Interviewer: The starting design is a 63-residue minibinder against a putative restriction endonuclease domain-containing protein from Cytophagales.

The target sequence is: MDTVELRYKPLRLDDEFYEFCRENDQLKIERDSEGTLYIISNSGGTTGILNSIINYWLMHWHLARNLGHVFDSSTAFRLPNTSVRSPDASWVSNEKWEYLTDAEQTKFPPVCPDFVIELLSANDDLHTIQKKIQSEWIENGCSLAWLIDPFTETAYVYRPNADVEAVSGFSQLLSGGNVLEGFEFDLSKLKI

The starting binder is: QLPQYETARELRIAKQALENLFAFQRKKLAEGGDAARIRANLDEAQEMYDSVLRQMRELARRQ

Predicted complex (target, then binder):
């Protein structure tokens, strides 16, 4: 599976990259800070079930608070390091979101989410994905990130300036801490 | 080093993406974009496309 790398750098200009993605909307494309393109295949059915559960419980928490916006895997964000990345689930505070113009909100929003969740897929190398979370999310302004590994039933919690916390077993709860106050995700919901 | 793909599916995806990039750049040229920059962009895509075609032939020989 099923990320195809193209080291084709000429779509570094944001408007051209967005236009290319719009014209090719059957493709899910990310761009790294060096301009390399990554073409990402559709998720398998099991991954789709897990992503749906994750997004539902994040949205359920959000609707009781109305302090930001929840995004699913169809949204990509333009990050401060110029990369364009699409997390499996994310939350952007009203503070960050309302700073954007209407035009910015309707394209790839030029903002790093306050919170992201990445779901590990079968073809991912754990170490590579952990480094991506640090360099693409945490270092660009994300305050809390979760990496969920359904294959080993392990979750990893990332915060700025802190060691990664490993949470072993899907009988555990993950906390949104100060970033998503009152959010607790019951990992046993992913035991399908 | 140019990407080396492992499967026929990956190669077909890369090939199609590069064909879409050709169409996009040719459209920008026709719209009056910076011709020198766009021609360089097309040349870069062509190098990658030729590499993808070589890899497809090599994979076919191994099967």
């Amino acid at each position: 599976m099923d990320t195809v790398e193209l080291r084709y750098k000429p779509l570094r200009l944001d408007d051209e990259f967005y236009e290319f993605c719009r014209e090719n909307d059957q493709l899910k494309i990310e761009r790294d800070s060096e301009g390399t393109l990554y073409i990402i295949s559709n998720s398998g059915g099991t991954t789709g079930i897990l992503n749906s559960i994750i997004n539902y419980w994040l949205m359920h928490w959000h609707l009781a608070r109305n302090l930001g916006h929840v995004f699913d895997s169809s949204t990509a964000f333009r990050l401060p390091n110029t990369s364009v990345r699409s997390p499996d689930a994310s939350w952007v505070s009203n503070e960050k979101w309302e700073y954007l113009t209407d035009a910015e909100q309707t394209k790839f929003p030029p903002v790093c989410p306050d919170f992201v969740i990445e779901l590990l897929s079968a073809n991912d190398d754990l170490h590579t994905i952990q480094k991506k979370i640090q360099s693409e999310w945490i270092e660009n302004g994300c305050s809390l990130a979760w990496l969920i590994d359904p294959f080993t039933e392990t979750a990893y919690v990332y915060r700025p300036n802190a060691d990664v916390e490993a949470v072993s077993g899907f009988s555990q709860l993950l906390s949104g801490g100060n970033v998503l106050e009152g959010f607790e995700f019951d990992l046993s919901k992913l035991k399908i | 080093q140019l990407p080396q793909y492992e499967t026929a599916r990956e190669l077909r995806i890369a090939k199609q993406a590069l064909e879409n990039l050709f169409a996009f750049q040719r459209k920008k040229l026709a719209e009056g974009g910076d011709a020198a920059r766009i021609r360089a962009n097309l040349d870069e895509a062509q190098e990658m496309y030729d590499s993808v075609l070589r890899q497809m032939r090599e994979l076919a020989r191994r099967q």

How does it sit?

Designer: Every structure and binding effect here is inferred by computation, not observed in an experiment. The binder's first helix lays Ile13 against target Val4 and Ile39, and Leu21 and Phe24 around target Phe20. Its Lys27 pairs with target Glu19 and Glu23. The second helix covers the target's stretch from Leu6 to Pro10.

Interviewer: Is predicted binding lower or higher after N20L and E47R?

Designer: Higher, so this design becomes the current lead. In the first helix, Leu20 gives up asparagine's hydrogen bond to target Asn24, but stays against Phe20 and Asn24 and also reaches Leu27. That partly nonpolar patch may suit leucine. Binder position 47 makes no lasting contact either way, though the changes aren't separated.

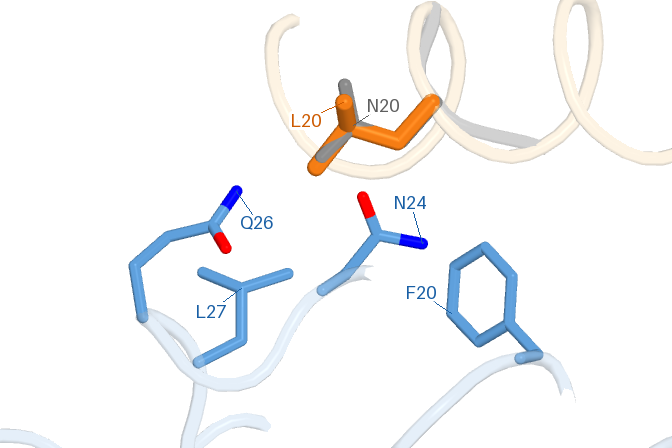
N20L, with the old side chain gray, the new one orange, and target Phe20, Asn24, Gln26 and Leu27 blue. These views use one predicted model apiece and draw its polar contacts as dashes; only those that persist from model to model count as bonds in the text.

Interviewer: Compare a design carrying I13A, L20Y and R37T with the current lead. Which is modelled to bind more tightly?

Designer: The lead, by far. Binder Ala13 no longer reaches target Ile39, and Thr37 loses arginine's salt bridge to target Glu16. Binder Tyr20 adds a hydrogen bond to target Gln26, apparently too little to compensate.

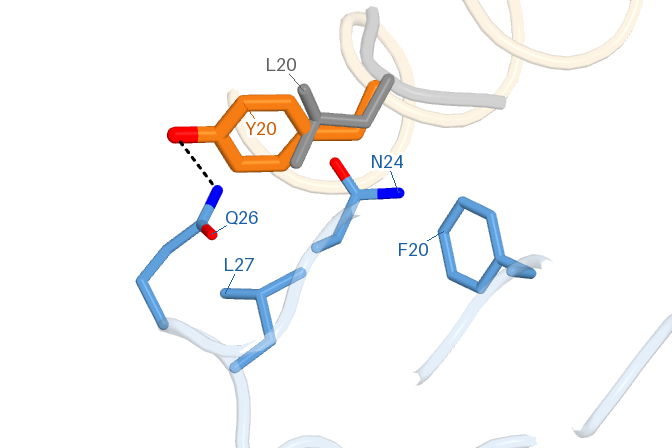
L20Y beside target Phe20, Asn24, Gln26 and Leu27.

Interviewer: Briefly, what is the expected effect of A14I with K27Y?

Designer: Expected to diminish binding greatly. Binder Ile14 meets target Val4 and Leu6 more fully than alanine, but binder Leu18 loses its hold on that leucine, perhaps through crowding. Tyr27, being uncharged, also forfeits the salt bridges to target Glu19 and Glu23.

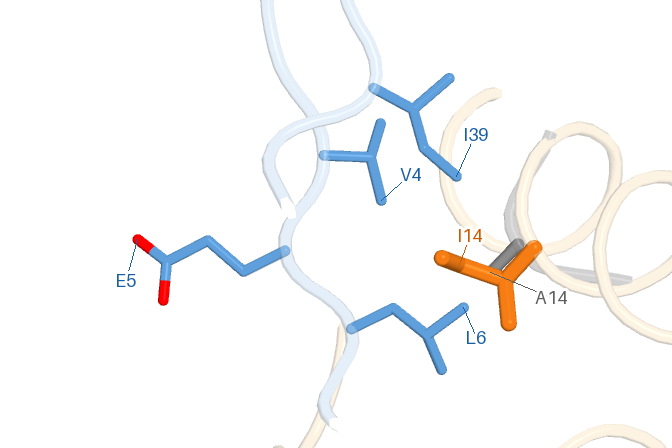
A14I beside target Val4, Glu5, Leu6 and Ile39.

Interviewer: Are Q1R and Y5K likely to harm binding?

Designer: Yes, the prediction is weaker binding. In the binder's opening loop, Tyr5 rests on target Val4 and hydrogen-bonds to the backbone of Glu5, while lysine does neither. Binder Arg1 loses glutamine's faint contact with target Arg7, possibly because like charges repel.

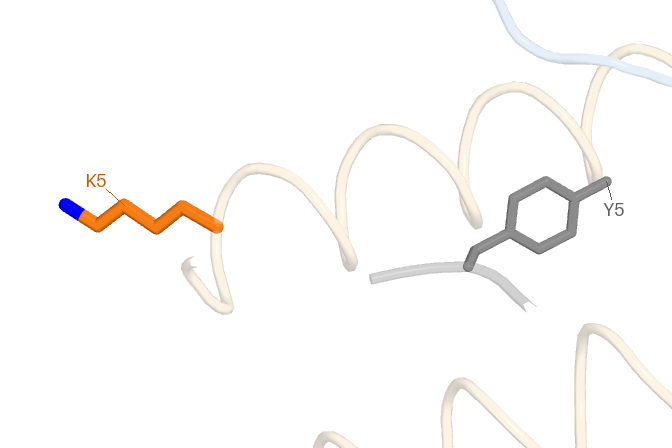
Y5K, with the old binder laid onto the new pose and no target residue near enough to draw.

Interviewer: Does predicted binding go down or up with K27L and E44D?

Designer: Far down. Binder Leu27 cannot pair with target Glu19 and Glu23, and the shorter Asp44, in the second helix, only grazes target Tyr8 and Pro10. Both designs that remove binder Lys27 fare badly, which suggests its charge matters, although neither changes it alone.

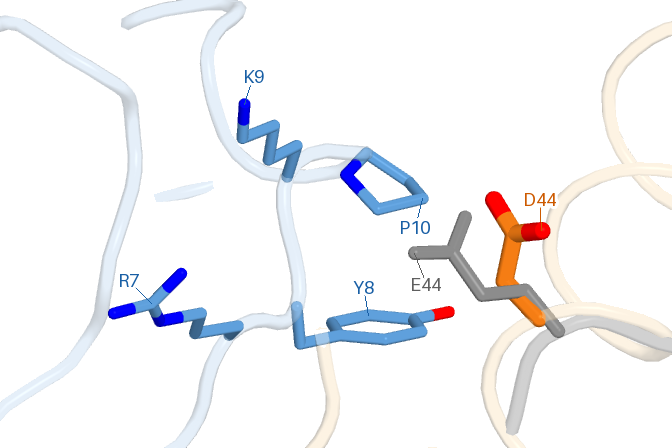
E44D beside target Arg7, Tyr8, Lys9 and Pro10.

Interviewer: Which is predicted to bind more tightly, the current lead or a design with R9Q, I13F and F24Y?

Designer: The lead. Binder Gln9 touches target Met1 but gives up arginine's salt bridge to Asp2 and hydrogen bond to Ser41. Binder Phe13 adds contact with target Leu27 and Ser41, while Tyr24 trades contact with target Glu16 for a hydrogen bond to Glu19. The lost polar links may outweigh these additions.

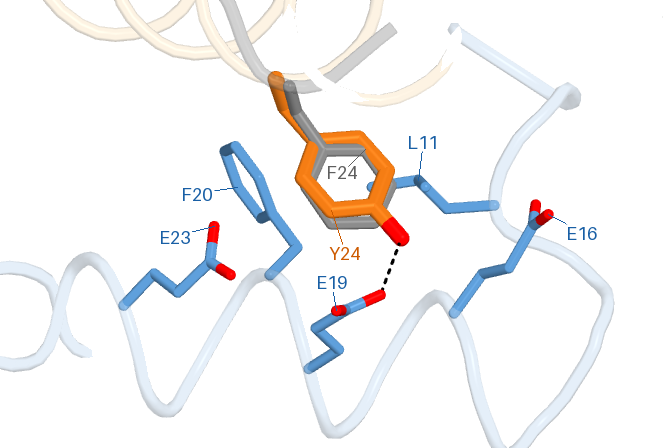
F24Y among target Leu11, Glu16, Glu19, Phe20 and Glu23.

Interviewer: What effect is expected from L21K and Q25R?

Designer: Much weaker binding. In the lead, binder Leu21 nestles among target Tyr8, Leu11 and Phe20, and binder Gln25 hydrogen-bonds to that tyrosine. This design has no reliable placement, so its contacts are unknown. Burying a charge in that hydrophobic cluster is a plausible cause.

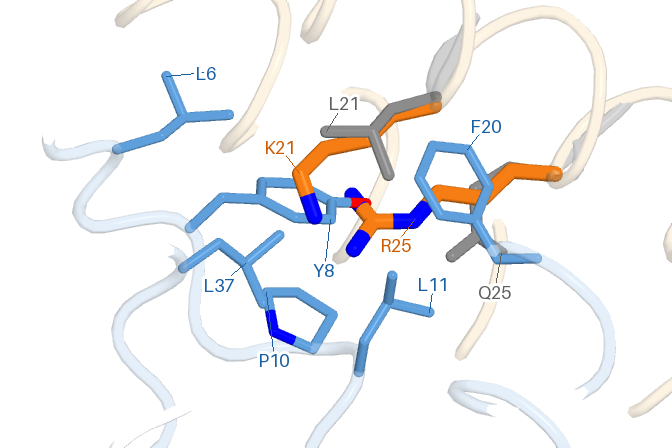
L21K and Q25R laid onto the earlier design's pose, near target Tyr8, Leu11 and Phe20.

Interviewer: Are L2D and P3V likely to be harmful?

Designer: No, they are predicted to help, and both enter the current lead. Binder Val3 keeps proline's contact with target Arg7 and adds Glu5, extending the loop's coverage. Binder Asp2 brushes target Arg7 where leucine has no stable contact, so charge attraction may contribute.

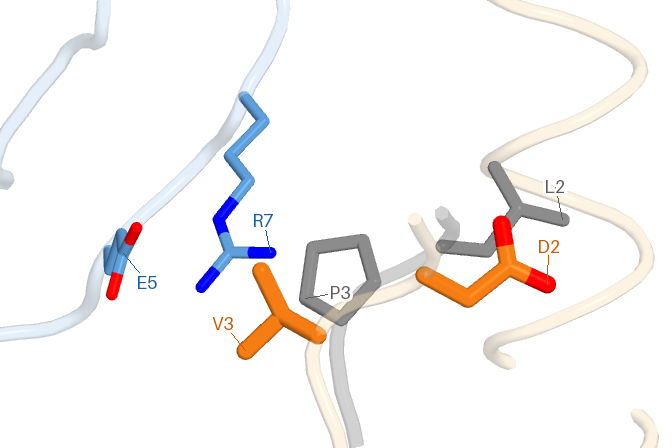
P3V and L2D beside target Glu5 and Arg7.

Interviewer: Is computed binding lower or higher after V3T and N41L?

Designer: Lower. Binder Thr3, similar in shape to valine but more polar, only skims target Glu5 and Arg7. In the second helix, Leu41 stays on target Pro10 but lacks asparagine's hydrogen bond with Tyr8. Binder Gln1 also loses its backbone hydrogen bond to target Arg7.

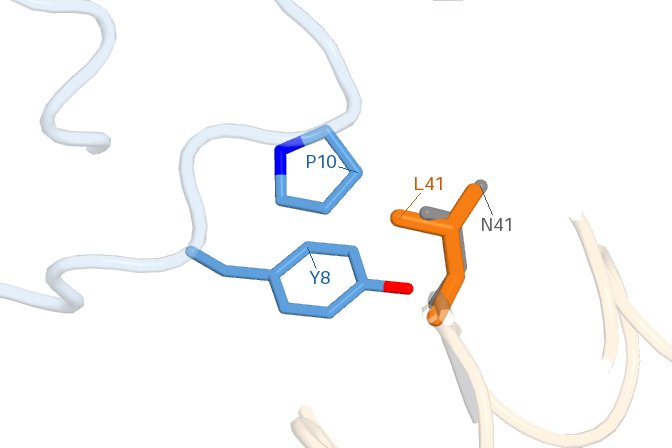
N41L beside target Tyr8 and Pro10.

Interviewer: Set a design with Q1S and E44L against the current lead. Which binds more tightly?

Designer: Neither; the predictions look equivalent, so the lead stays. Binder Leu44 lies against target Tyr8 and Pro10 as glutamate does, suggesting that this contact needs no negative charge. Binder Ser1 loses the backbone hydrogen bond to target Arg7, with no evident net cost.

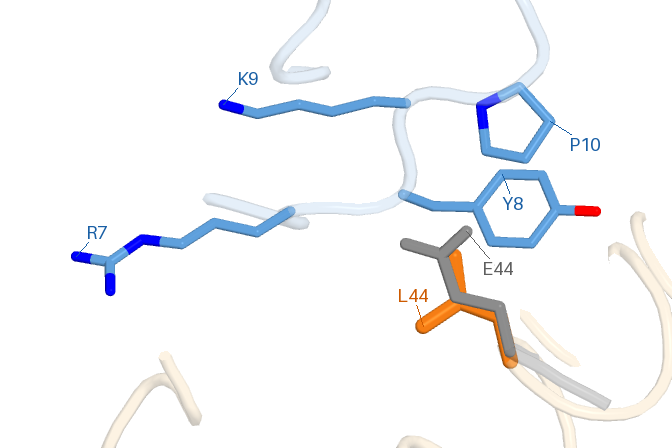
E44L beside target Arg7, Tyr8, Lys9 and Pro10.

Interviewer: In short, what should D2E and F24V do?

Designer: They are expected to weaken binding sharply. Binder Phe24 spans target Leu11, Glu16, Glu19, Phe20 and Glu23, whereas valine reaches only Phe20, probably being too small to cover this helix face. Binder Lys27 also loses its bridge to target Glu19, and Glu2 loses aspartate's light touch on target Arg7.

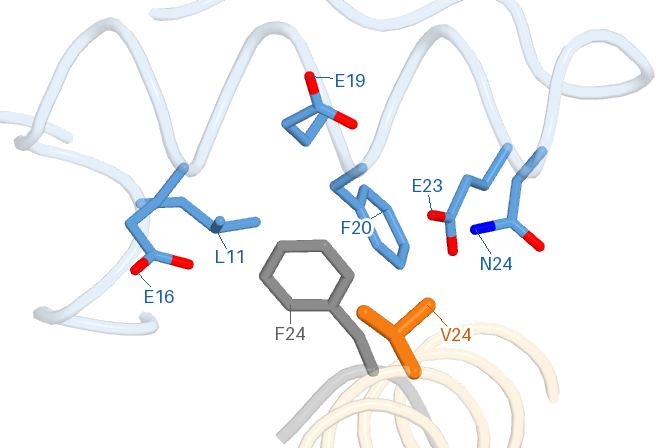
F24V among target Leu11, Glu16, Glu19, Phe20 and Glu23.

Interviewer: Is F24Y with E44I likely to hurt?

Designer: No, it is predicted to be neutral, and the lead is unchanged. Binder Tyr24 keeps a ring against target Leu11, Glu19 and Phe20, gaining a hydrogen bond to Glu19 while losing Glu16 and Glu23. Binder Ile44 still covers target Tyr8 and Pro10. This hints that the earlier setback involving F24Y owes more to R9Q or I13F.

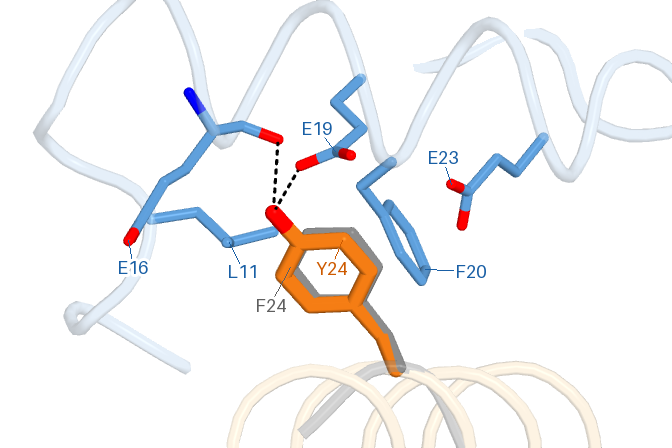
F24Y beside target Leu11, Glu16, Glu19, Phe20 and Glu23.

Interviewer: Is modelled binding lower or higher with F24L, R37K and N41L?

Designer: Far lower. The changes replace the ring on target Phe20, the arginine paired with target Glu16 and the asparagine bonded to target Tyr8. No dependable arrangement emerges, so new contacts can't explain it, but the result fits a preference for an aromatic residue at binder position 24.

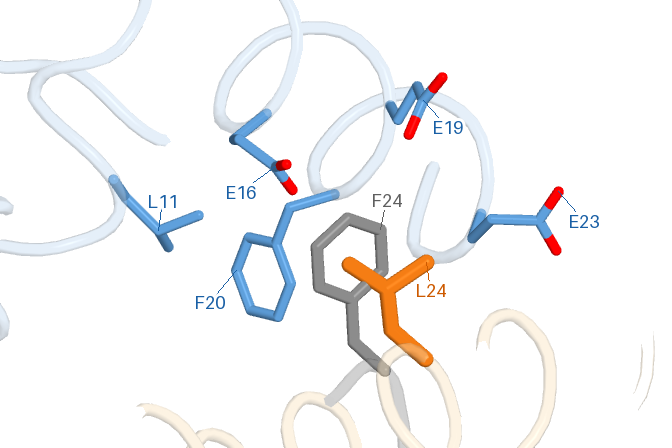
F24L with target Leu11, Glu16, Glu19, Phe20 and Glu23.

Interviewer: Between the current lead and a design with Q1S, L21I and Q25E, which has the tighter predicted binding?

Designer: The new design, which becomes the current lead. Binder Ser1 keeps the backbone hydrogen bond to target Arg7 and adds another. Ile21 holds target Tyr8 and Phe20 but releases Leu11. Glu25 loses the hydrogen bond to target Tyr8 and sits near the like-charged Glu16. Meanwhile binder Lys28 gains a salt bridge to that glutamate, as Lys27 loses its bridge to target Glu19. The new polar links may help, but such mixed contacts don't fully explain the gain.

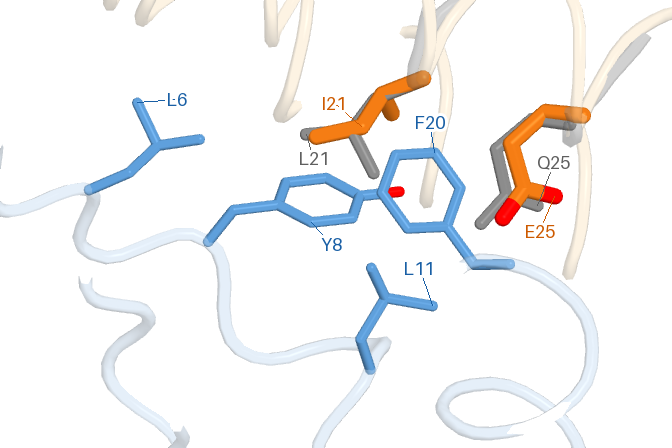
L21I and Q25E near target Leu6, Tyr8, Leu11 and Phe20.

Interviewer: What is the expected effect of S1Q and L18I?

Designer: Essentially none, so neither is kept. Binder Gln1 retains only the backbone hydrogen bond to target Arg7, and Ile18 meets target Leu6 as leucine does. Serine's extra bond therefore seems dispensable.

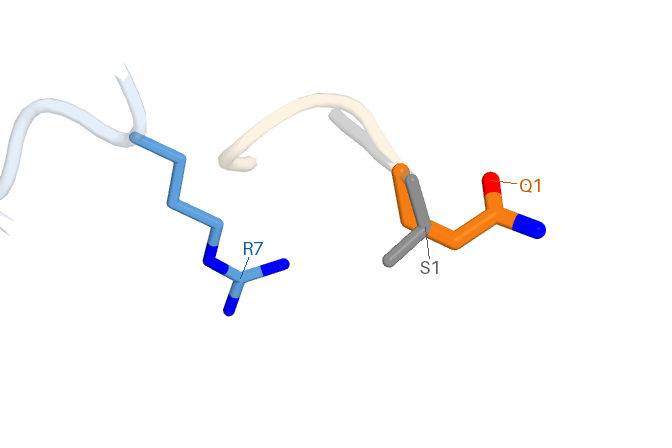
S1Q beside target Arg7.

Interviewer: Are N41F and E44K likely to damage binding?

Designer: Yes, they are predicted to weaken it. Binder Phe41 touches target Pro10 as asparagine does, finding no new partner for its bulk. Lys44 gives up glutamate's close fit on target Tyr8 and grazes Arg7 and Lys9, whose positive charges may repel it.

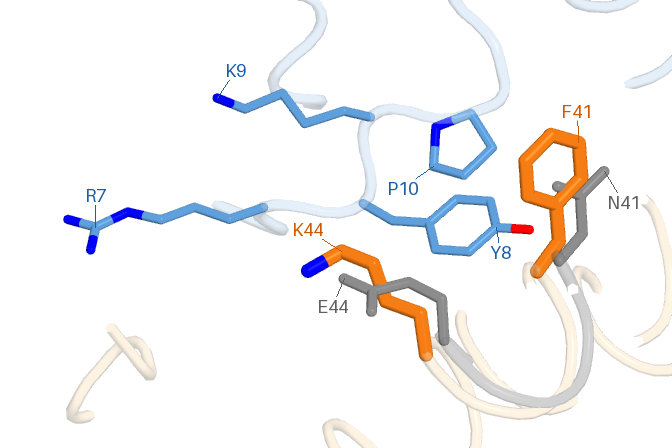
E44K and N41F beside target Arg7, Tyr8, Lys9 and Pro10.

Interviewer: Is predicted binding lower or higher after D2F, F22L and A36V?

Designer: Neither; it is about the same, and the lead stands. None of the new side chains engages the target consistently, and of the old ones only Asp2 even brushes it. Elsewhere, binder Ala17 gains contact with target Ile39, while Ser1 loses its backbone bond to target Arg7.

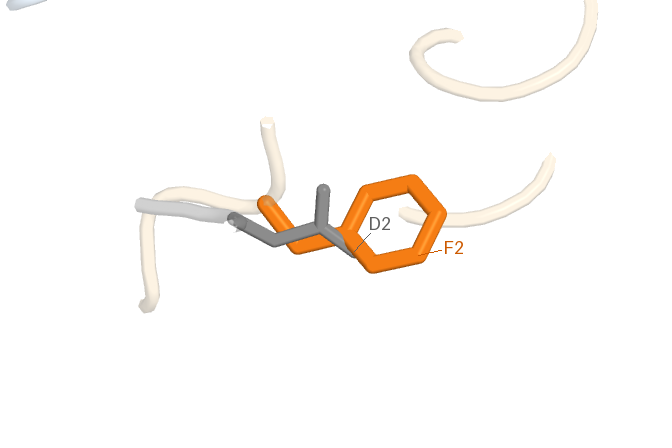
D2F, with no target residue close enough to draw.

Interviewer: Compare I13W plus A17K with the current lead. Which is expected to bind more tightly?

Designer: The lead. Binder Trp13 adds target Ser41 to isoleucine's contacts, and Lys17 settles against target Leu27 and Ile39, where alanine only skims the surface. But binder Tyr5 and Glu10 come off target Val4, and Arg9 loses its hydrogen bond to target Ser41. The added bulk may displace those neighbours.

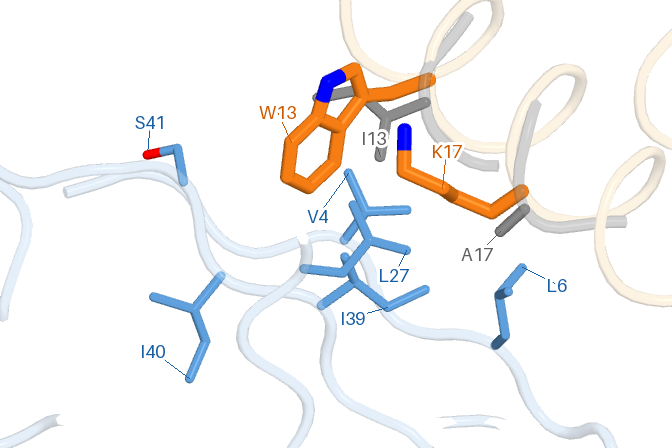
I13W and A17K near target Val4, Leu27, Ile39 and Ser41.

Interviewer: Which design is best overall?

Designer: The one carrying Q1S, L2D, P3V, N20L, L21I, Q25E and E47R. It is predicted to bind far better than the start, with a confidently modelled interface.

Its sequence is: SDVQYETARELRIAKQALELIFAFERKKLAEGGDAARIRANLDEAQRMYDSVLRQMRELARRQ

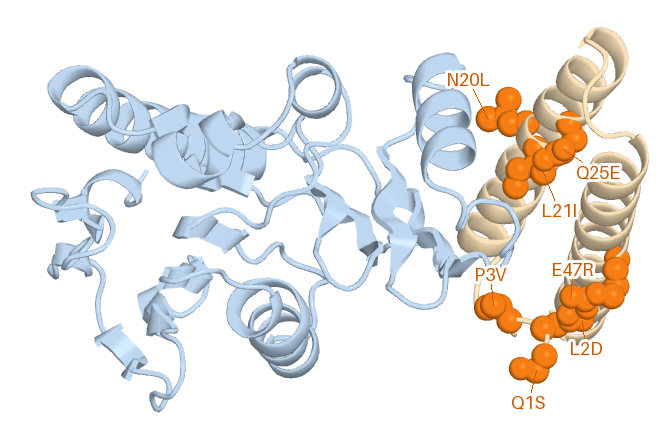
The whole final complex, with the target pale blue, the binder pale orange and side chains that differ from the start as orange spheres.

Interviewer: What does this target want from a binder?

Designer: The predictions favor a hydrophobic face on the first helix: isoleucine at 13 against target Val4 and Ile39, leucine at 20 reaching target Leu27, leucine or isoleucine at 21 by target Tyr8, and phenylalanine or tyrosine at 24 over target Phe20. Beside it, they favor binder Lys27 and Lys28 facing the target's acidic helix, and Arg9 near target Ser41. In the binder's loop, Val3 and Tyr5 follow the target from Val4 to Arg7, while binder position 44 covers target Tyr8 with glutamate, leucine or isoleucine.

Because the changes come in groups, each preference is an inference. The predictions argue against shrinking or greatly enlarging binder position 13, putting a charge at 21, removing the ring at 5 or 24, neutralizing 27, or placing aspartate or lysine at 44.